# Minibinder substitutions against a Vibrio YkuD domain-containing protein

The target is a YkuD domain-containing protein from Vibrio, and the sequence here may be a single domain of it. Its site is a helix with an exposed, largely nonpolar face, bordered by loops carrying charged residues.

Target sequence: MPIEVTFSIKNKKLVVKDTSTQYKIEMSATSGGWDEYDPLPKGKWVIAENPSGLREYFGLFYLDSHINDQFKDNGKWRDGIRFGYHRRSGSHGCIMARPFPNDLKNMSVPAATMKGYNLWDEVQMLIRTKGTKKVIRYQNDEIPHRKDSTIYRITTYGYLTVTD

Starting minibinder, 70 residues: MSLDEFIEDVFEESLYEGRFIVKENGKDLNLSTVEAFYADFAKVLKENPDYDTKEAEEVFFKLLRKHFNI

Predicted complex (target, then binder):
């Protein structure tokens, strides 16, 4: 029952595919761009429930040697990466998904927003029902000047792959 | 950020929760009602351009409850 979740930086596109049925949902998506923040590093990211907020977001944990809500990117520590809905592009790294602009053409702000959240609700449902569910334990102890000894426990749903 | 962008962002971020409030009170989130209350929401924020996010959210939920009779 695996799903395939892919974010293409180059194509600005999220694809969530049920590999058993070939059903898929596609959305426009971006990572970075606010204050010149780079997109997320390419590779695999663990899709988790949001460790620090609203259920309409997922957490994204970089699949590195120490899987948690922290990672190092070109010598700089980054943390708190989320995966969610936002009509406007831009973030400090989070993958923000929205309907394709052509699908919103000539829509009022209310209509476009309702369409966006309905589509995002479908993505969340697909990931939560078809994703590879696993409970993990982790510790946010890598950022040198912010020590945290707490062991966290959270549900995950497989991987999101960041590509070109 | 322009005032229009601010209005749209607050509306977008708040509507997710607003959907659940409407549904919990036995009402439907129909487009015509949402469009009418968005117009009122936008008008209030344009008349009060110094409102911060919290103040704008308070306006959002007050108007939501008014338009959906909650």
């Amino acid at each position: 029952m695996p799903i395939e979740v892919t974010f293409s930086i180059k194509n600005k596109k999220l694809v969530v595919k049920d590999t058993s049925t070939q059903y898929k949902i596609e959305m426009s998506a971006t990572s970075g761009g606010w204050d010149e923040y780079d997109p997320l590093p390419k590779g695999k990211w663990v899709i988790a429930e949001n460790p620090s907020g609203l259920r309409e977001y997922f957490g994204l944990f970089y699949l590195d040697s120490h899987i948690n809500d922290q990672f190092k990117d070109n010598g700089k520590w980054r943390d708190g990466i989320r995966f969610g809905y936002h009509r406007r592009s831009g973030s400090h790294g989070c993958i923000m998904a929205r309907p394709f602009p052509n699908d919103l053409k000539n829509m009022s702000v209310p209509a476009a927003t309702m369409k966006g959240y309905n589509l995002w609700d479908e993505v969340q449902m697909l990931i939560r029902t078809k994703g590879t569910k696993k409970v993990i334990r982790y510790q946010n102890d890598e950022i040198p000047h912010r020590k945290d000894s707490t062991i966290y426990r959270i549900t995950t749903y497989g991987y999101l792959t960041v590509t070109d | 950020m322009s005032l229009d962008e601010f209005i749209e962002d607050v509306f977008e971020e708040s509507l997710y929760e607003g959907r659940f409030i409407v549904k919990e009170n036995g009402k439907d989130l129909n487009l015509s009602t949402v469009e009418a209350f968005y117009a009122d929401f936008a008008k209030v924020l344009k008349e009060n351009p110094d409102y911060d996010t919290k103040e704008a959210e308070e306006v959002f939920f007050k108007l939501l409850r008014k338009h959906f009779n909650i």

At the start, F11 and L15 in binder helix 1, L29 in a loop, and L31, V34 and Y38 in helix 2 cover the target patch of V109, P110, A111, T113 and M114. Binder Y16 and R19 lie against target Y117, and salt bridges join binder D9 to target R88 and binder R19 to target D121.

All structures and changes in binding described here are computed, not measured. Each mutant is made from and compared with the template, the best design so far.

1. F11M, Y16N and L31M greatly reduce predicted binding. In the template, F11 and L31 flank target P110, while Y16 rests on target E56 and Y117. The mutant cannot be placed reliably, so the cost of losing two aromatic rings is only an inference.

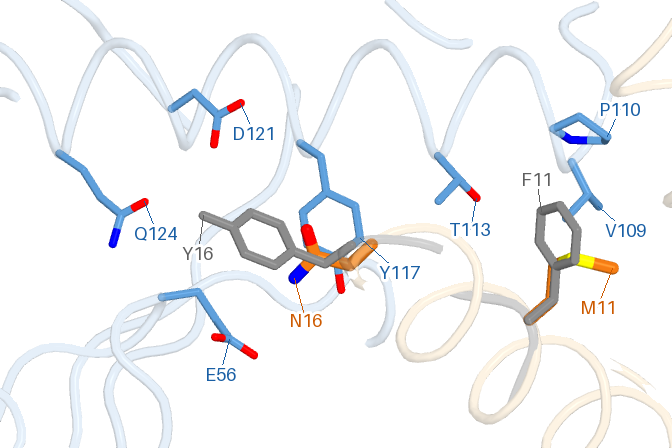
Y16N and F11M overlaid on the template's pose near target V109, P110 and Y117, with old side chains gray, new ones orange and target residues blue. These views use one predicted model apiece and draw its polar contacts as dashes; a bond that most other predictions lack is treated as absent in the text.

2. With E12Y, Y16H and R19W, predicted binding is reduced. Y12 still meets target R87 and T113 but lacks the glutamate's hydrogen bonds, and H16 gives up the tyrosine's packing. W19 stays against target Y117 without the salt bridge to D121. The new rings seem not to repay the lost polar pairings.

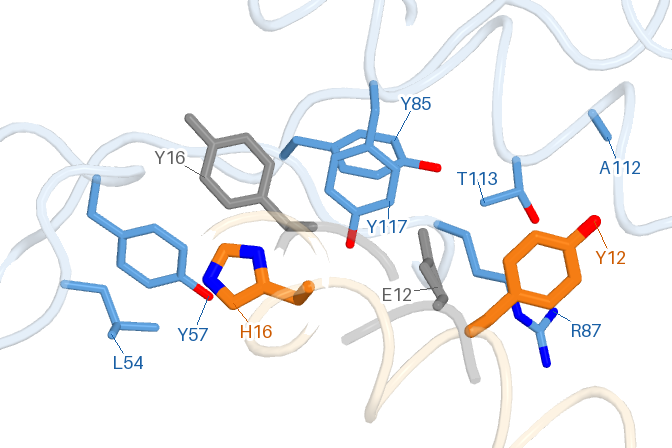
E12Y and Y16H beside target Y85, R87, T113 and Y117.

3. Predicted binding is sharply reduced by E12D, R19G and Y38D. No dependable bound structure emerges. Aspartate shortens the reach toward target R87, glycine removes the partner of target D121 and may loosen helix 1, and D38 puts a charge where a ring covered target V109 and P110. Any could contribute.

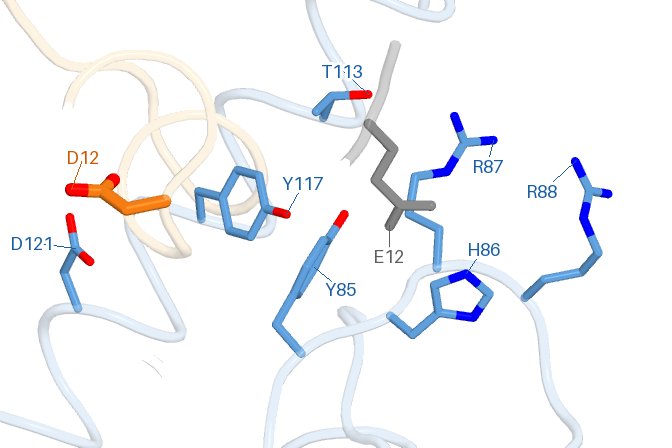
E12D overlaid on the template's pose near target Y85, R87 and T113.

4. R19A, E35V and Y38K leave predicted binding greatly reduced. They remove the side chains that pair with target D121, hydrogen bond to S108 and cover V109, respectively. These losses are plausible causes, though the mutant's position is too uncertain to assign new contacts.

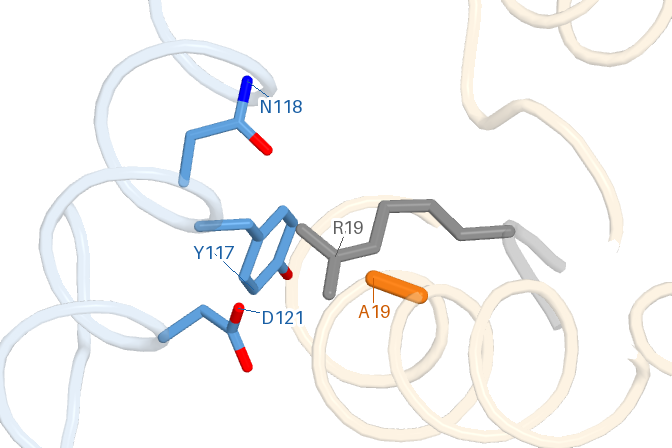
R19A near target Y117, N118 and D121.

5. For D28E, V34T and F37M, predicted binding is strongly reduced. Of the original residues, only V34 steadily touches the target, at P110 and M114, and the mutant has no reliable placement. Threonine may be too polar for that patch, or replacing F37 may disturb the binder's own packing.

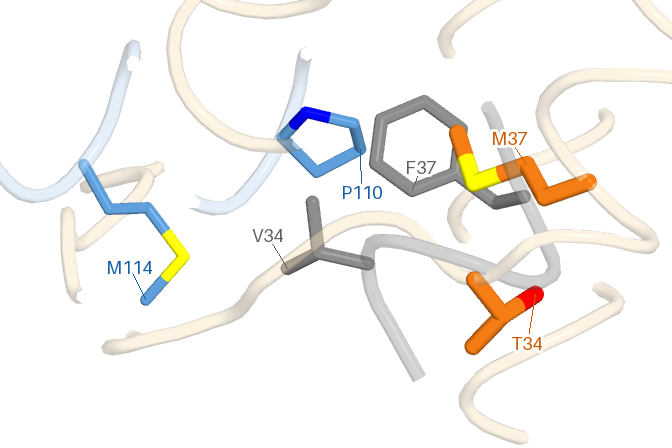
V34T and F37M overlaid on the template's pose, with target P110 and M114.

6. E8A, L15M and V34L improve predicted binding, and this mutant becomes the template. A8 and M15 keep their predecessors' contacts with target V109 and T113, while L34 keeps target M114 but leaves P110. Binder F11 gains target T113, and binder Y16 hydrogen bonds to the backbone of target E56. Removing a charge beside valine or fitting a flexible methionine may help, but no substitution is tested alone.

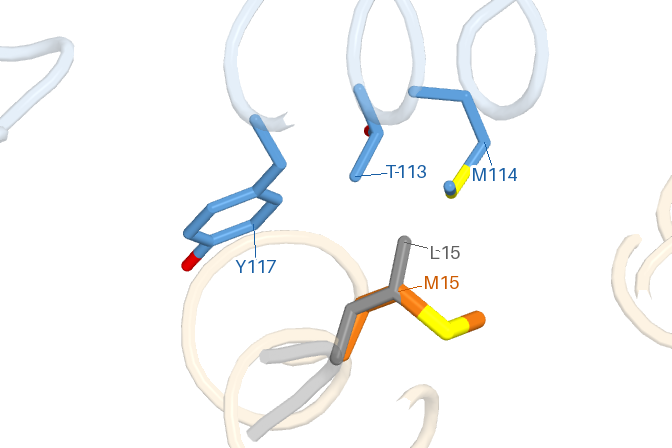
L15M beside target T113, M114 and Y117.

7. M1D, R19Y and E35S reduce predicted binding. Y19 packs against target E56, Y117 and D121, but offers D121 a neutral hydrogen bond in place of a salt bridge. The shorter S35 loses the bond to target S108, and D1 makes no lasting contact. The binder also shifts, which further obscures the cause.

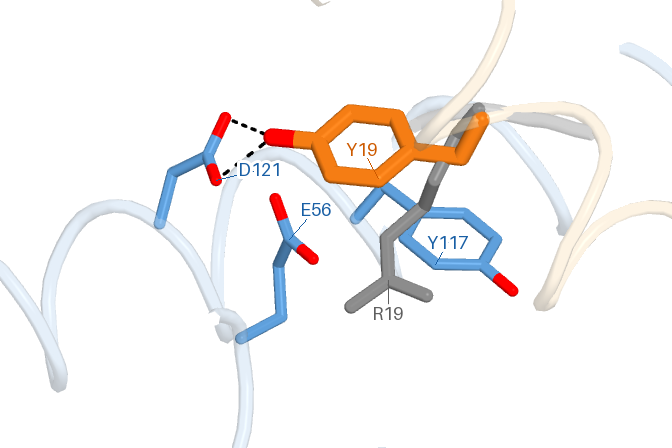
R19Y near target E56, Y117 and D121, with the template overlaid on the mutant's pose.

8. With F20K and L29W, predicted binding is improved, and both join the template. F20 has no stable target contact, whereas K20 forms a salt bridge with target E56. In the binder's loop, W29 preserves the packing on target M114 and adds a hydrogen bond to N118, which a leucine side chain cannot make. Either new pairing, or both, could explain the gain.

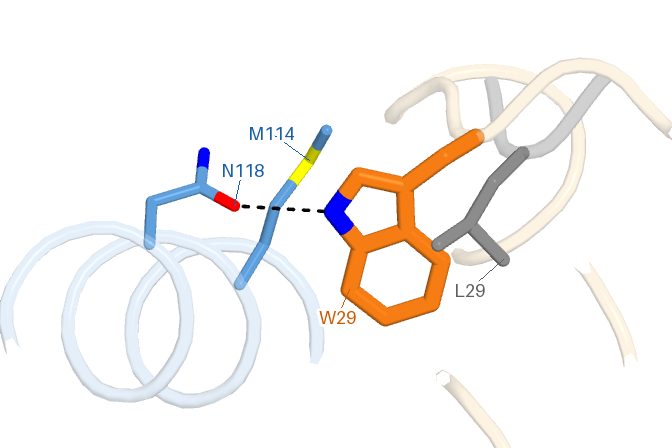
L29W beside target M114 and N118.

9. Predicted binding is reduced with M15V, Y16W and Y38W. V15 and W38 keep the same target neighbours. W16 spreads onto target Y57, Y85 and W120 but loses the hydrogen bond to the E56 backbone, and binder R19 parts from target E56 and Y117. The larger ring may win surface at the expense of better-placed interactions.

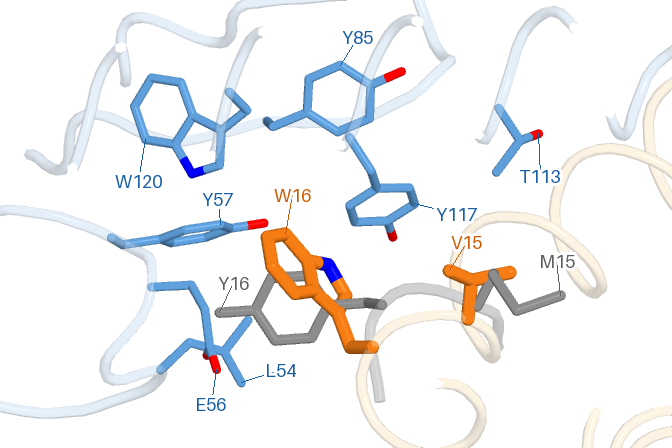
Y16W and M15V among target E56, Y57, T113, Y117 and W120.

10. R19L, K23V and Y38N greatly reduce predicted binding. In the template, R19 pairs with target E56 and D121, K23 also pairs with D121, and Y38 covers target V109 and P110. The mutant finds no convincing bound position, plausibly because it loses both the positive charges and the ring.

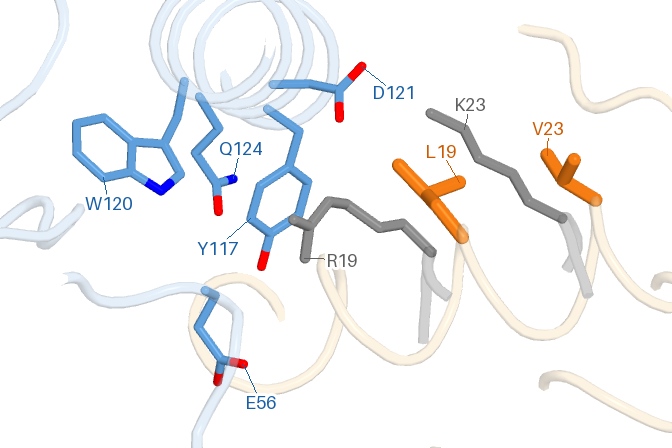
R19L and K23V near target E56, Y117 and D121.

11. E12Y, E13L and R19K give strongly reduced predicted binding. Y12 reaches additional target residues, including P99 and L104, but cannot form the salt bridge to R87. L13 drops the hydrogen bond to target H86. K19 keeps target D121 and bonds to N118, yet loses E56 and Y117, suggesting that charge alone does not reproduce arginine's role.

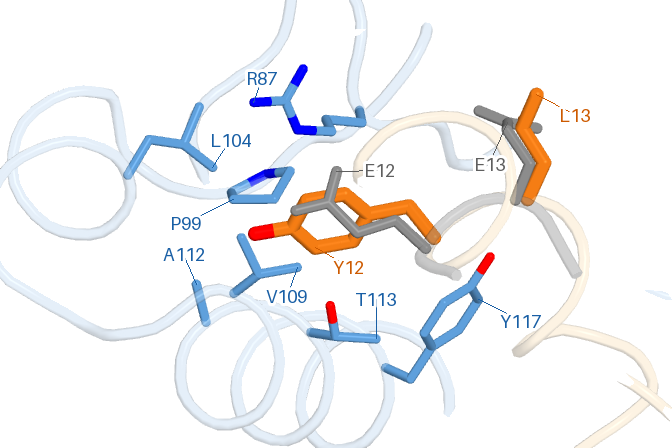
E12Y and E13L with target R87, P99, L104 and T113.

12. With F11W, R19M and E35K, predicted binding is greatly reduced. W11 trades packing on target P110 for V109 and hydrogen bonds to T113. M19 still lies on target Y117 but cannot pair with the nearby acids, and K35 loses the bond to target S108. The missing polar interactions are a likely cost.

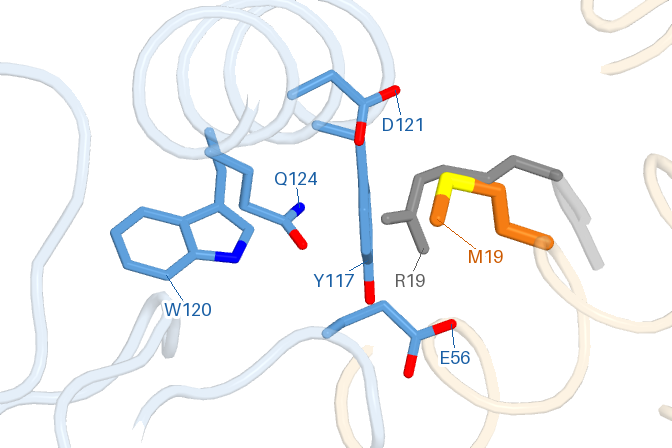
R19M near target E56, Y117 and D121.

13. E13R and R19E, two charge reversals, sharply reduce predicted binding. R13 loses the hydrogen bond to target H86 and only grazes Y117. E19 forfeits the arginine's salt bridges and places a negative charge close to target D121, where repulsion probably adds to the loss.

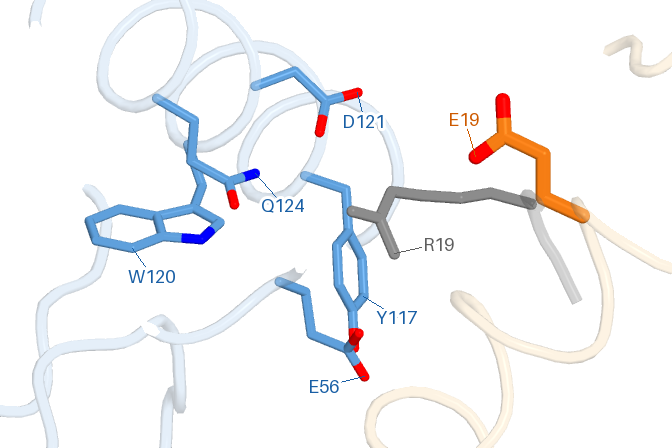
R19E with target E56, Y117 and D121.

14. Predicted binding is greatly reduced by M15L and K20F, which restore two starting residues. L15 touches target T113 and Y117 just as methionine does, while F20 loses the salt bridge to target E56 and scarcely reaches it. This points to the lysine, although a subtler benefit of methionine remains possible.

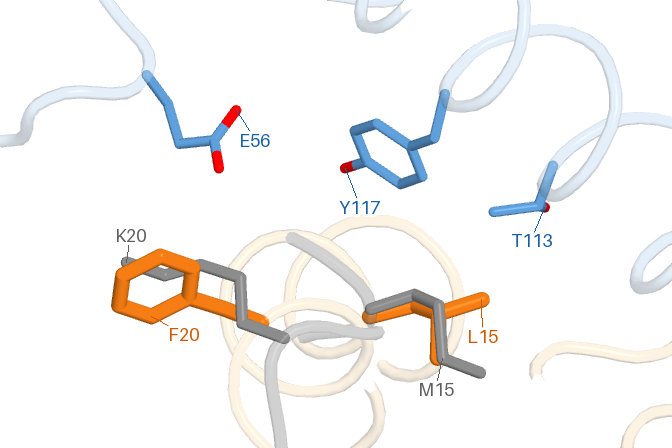
M15L and K20F beside target E56, T113 and Y117.

15. F11Y, Y16N and R19F strongly reduce predicted binding. Y11 retains the phenylalanine's contacts and adds target V109, but the small N16 only brushes the surface where tyrosine packs and hydrogen bonds. F19 lies on target T113, M114 and Y117, with no salt bridges. Binder positions 16 and 19 therefore look the likelier causes.

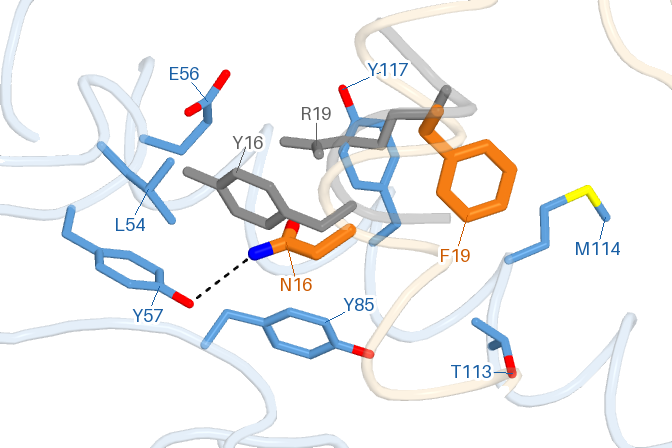
R19F and Y16N among target E56, Y57, M114 and Y117.

16. For F11V, M15L and E35V, predicted binding is greatly reduced. No trustworthy arrangement of the complex is obtained. Valine offers less surface than F11 for covering target P110 and T113, and cannot replace the bond from E35 to target S108. Its branched side chain may also weaken both binder helices.

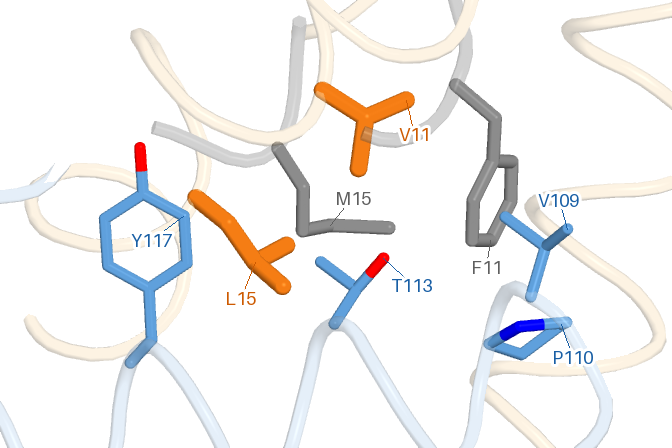
M15L and F11V near target V109, P110, T113 and Y117.

17. F11D, K20Q and N30S leave predicted binding sharply reduced. D11 abandons target P110 and T113 for a salt bridge with R87, and the binder shifts. Neutral Q20 loses the salt bridge to target E56, while residue 30 remains peripheral. The new charge pair apparently cannot make up for these losses.

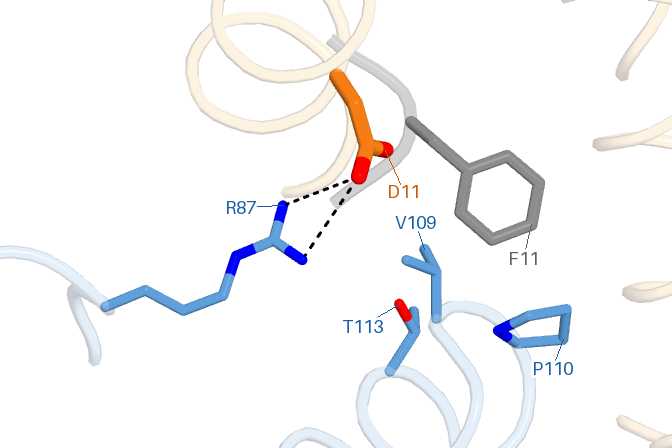
F11D with target R87, V109, P110 and T113.

18. Predicted binding is strongly reduced with F11N, Y16I and L31I. The rings lying on target P110 and Y117 disappear, and the side chain over target A111 and M114 changes shape. As in mutant 1, which alters the same positions, the binder cannot be positioned with confidence, consistent with a need for those rings.

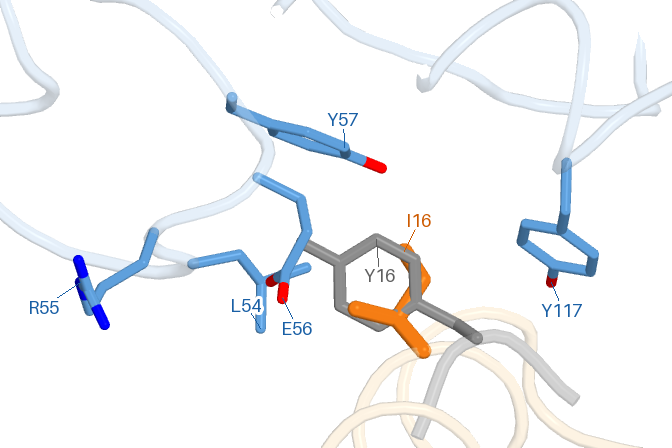
Y16I near target R55, E56 and Y117.

19. E12A and E35D greatly reduce predicted binding. A12 keeps its backbone hydrogen bond to target Y117 but loses the salt bridge to R87 and the packing on T113. D35 keeps its charge yet hardly reaches target S108 or P110. Binder D9 also loses its pairing with target R88. Glutamate's length may matter at both positions.

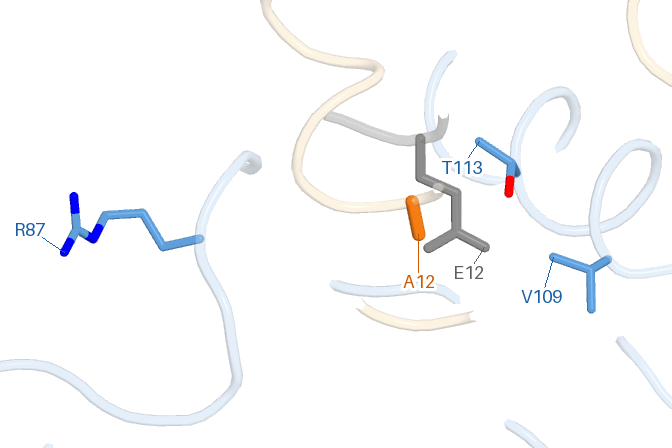
E12A beside target R87, V109 and T113.

The best design overall is mutant 8, which carries E8A, L15M, F20K, L29W and V34L. Its predicted binding is greatly improved over the start, and its interface is modelled with confidence.

Final sequence: MSLDEFIADVFEESMYEGRKIVKENGKDWNLSTLEAFYADFAKVLKENPDYDTKEAEEVFFKLLRKHFNI

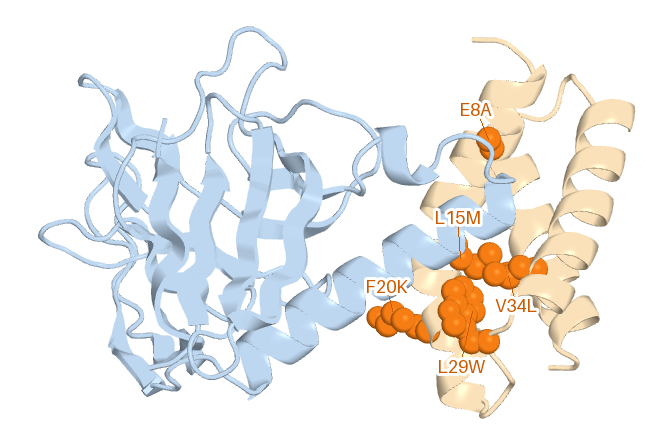
The final complex, with the target pale blue, the binder pale orange and side chains that differ from the start as orange spheres.

## What the target wants from a binder

The predictions favor nonpolar cover over target V109, P110, A111, T113 and M114. The binder supplies it with aromatic F11 and Y38 and aliphatic A8, M15, L31 and L34. At the edges, rings that also hydrogen bond fit well: binder Y16 between target Y117 and the E56 backbone, and binder W29 at target M114 and N118.

Around this patch, they favor complementary charges on side chains long enough to reach. Binder R19, K20 and K23 face target E56 and D121, and every mutant that replaces R19, even with lysine, has reduced predicted binding. Binder D9, E12 and E13 meet target R88, R87 and H86, respectively, while binder E35 reaches target S108.

The predictions disfavor small or polar replacements for the rings at binder positions 11, 16 and 38, neutral or acidic residues at 19, neutral ones at 20, and shorter side chains at 12 and 35. Mutants that gain bulk while giving up a salt bridge also fare poorly. Because every mutant combines substitutions, these preferences for individual positions remain inferences.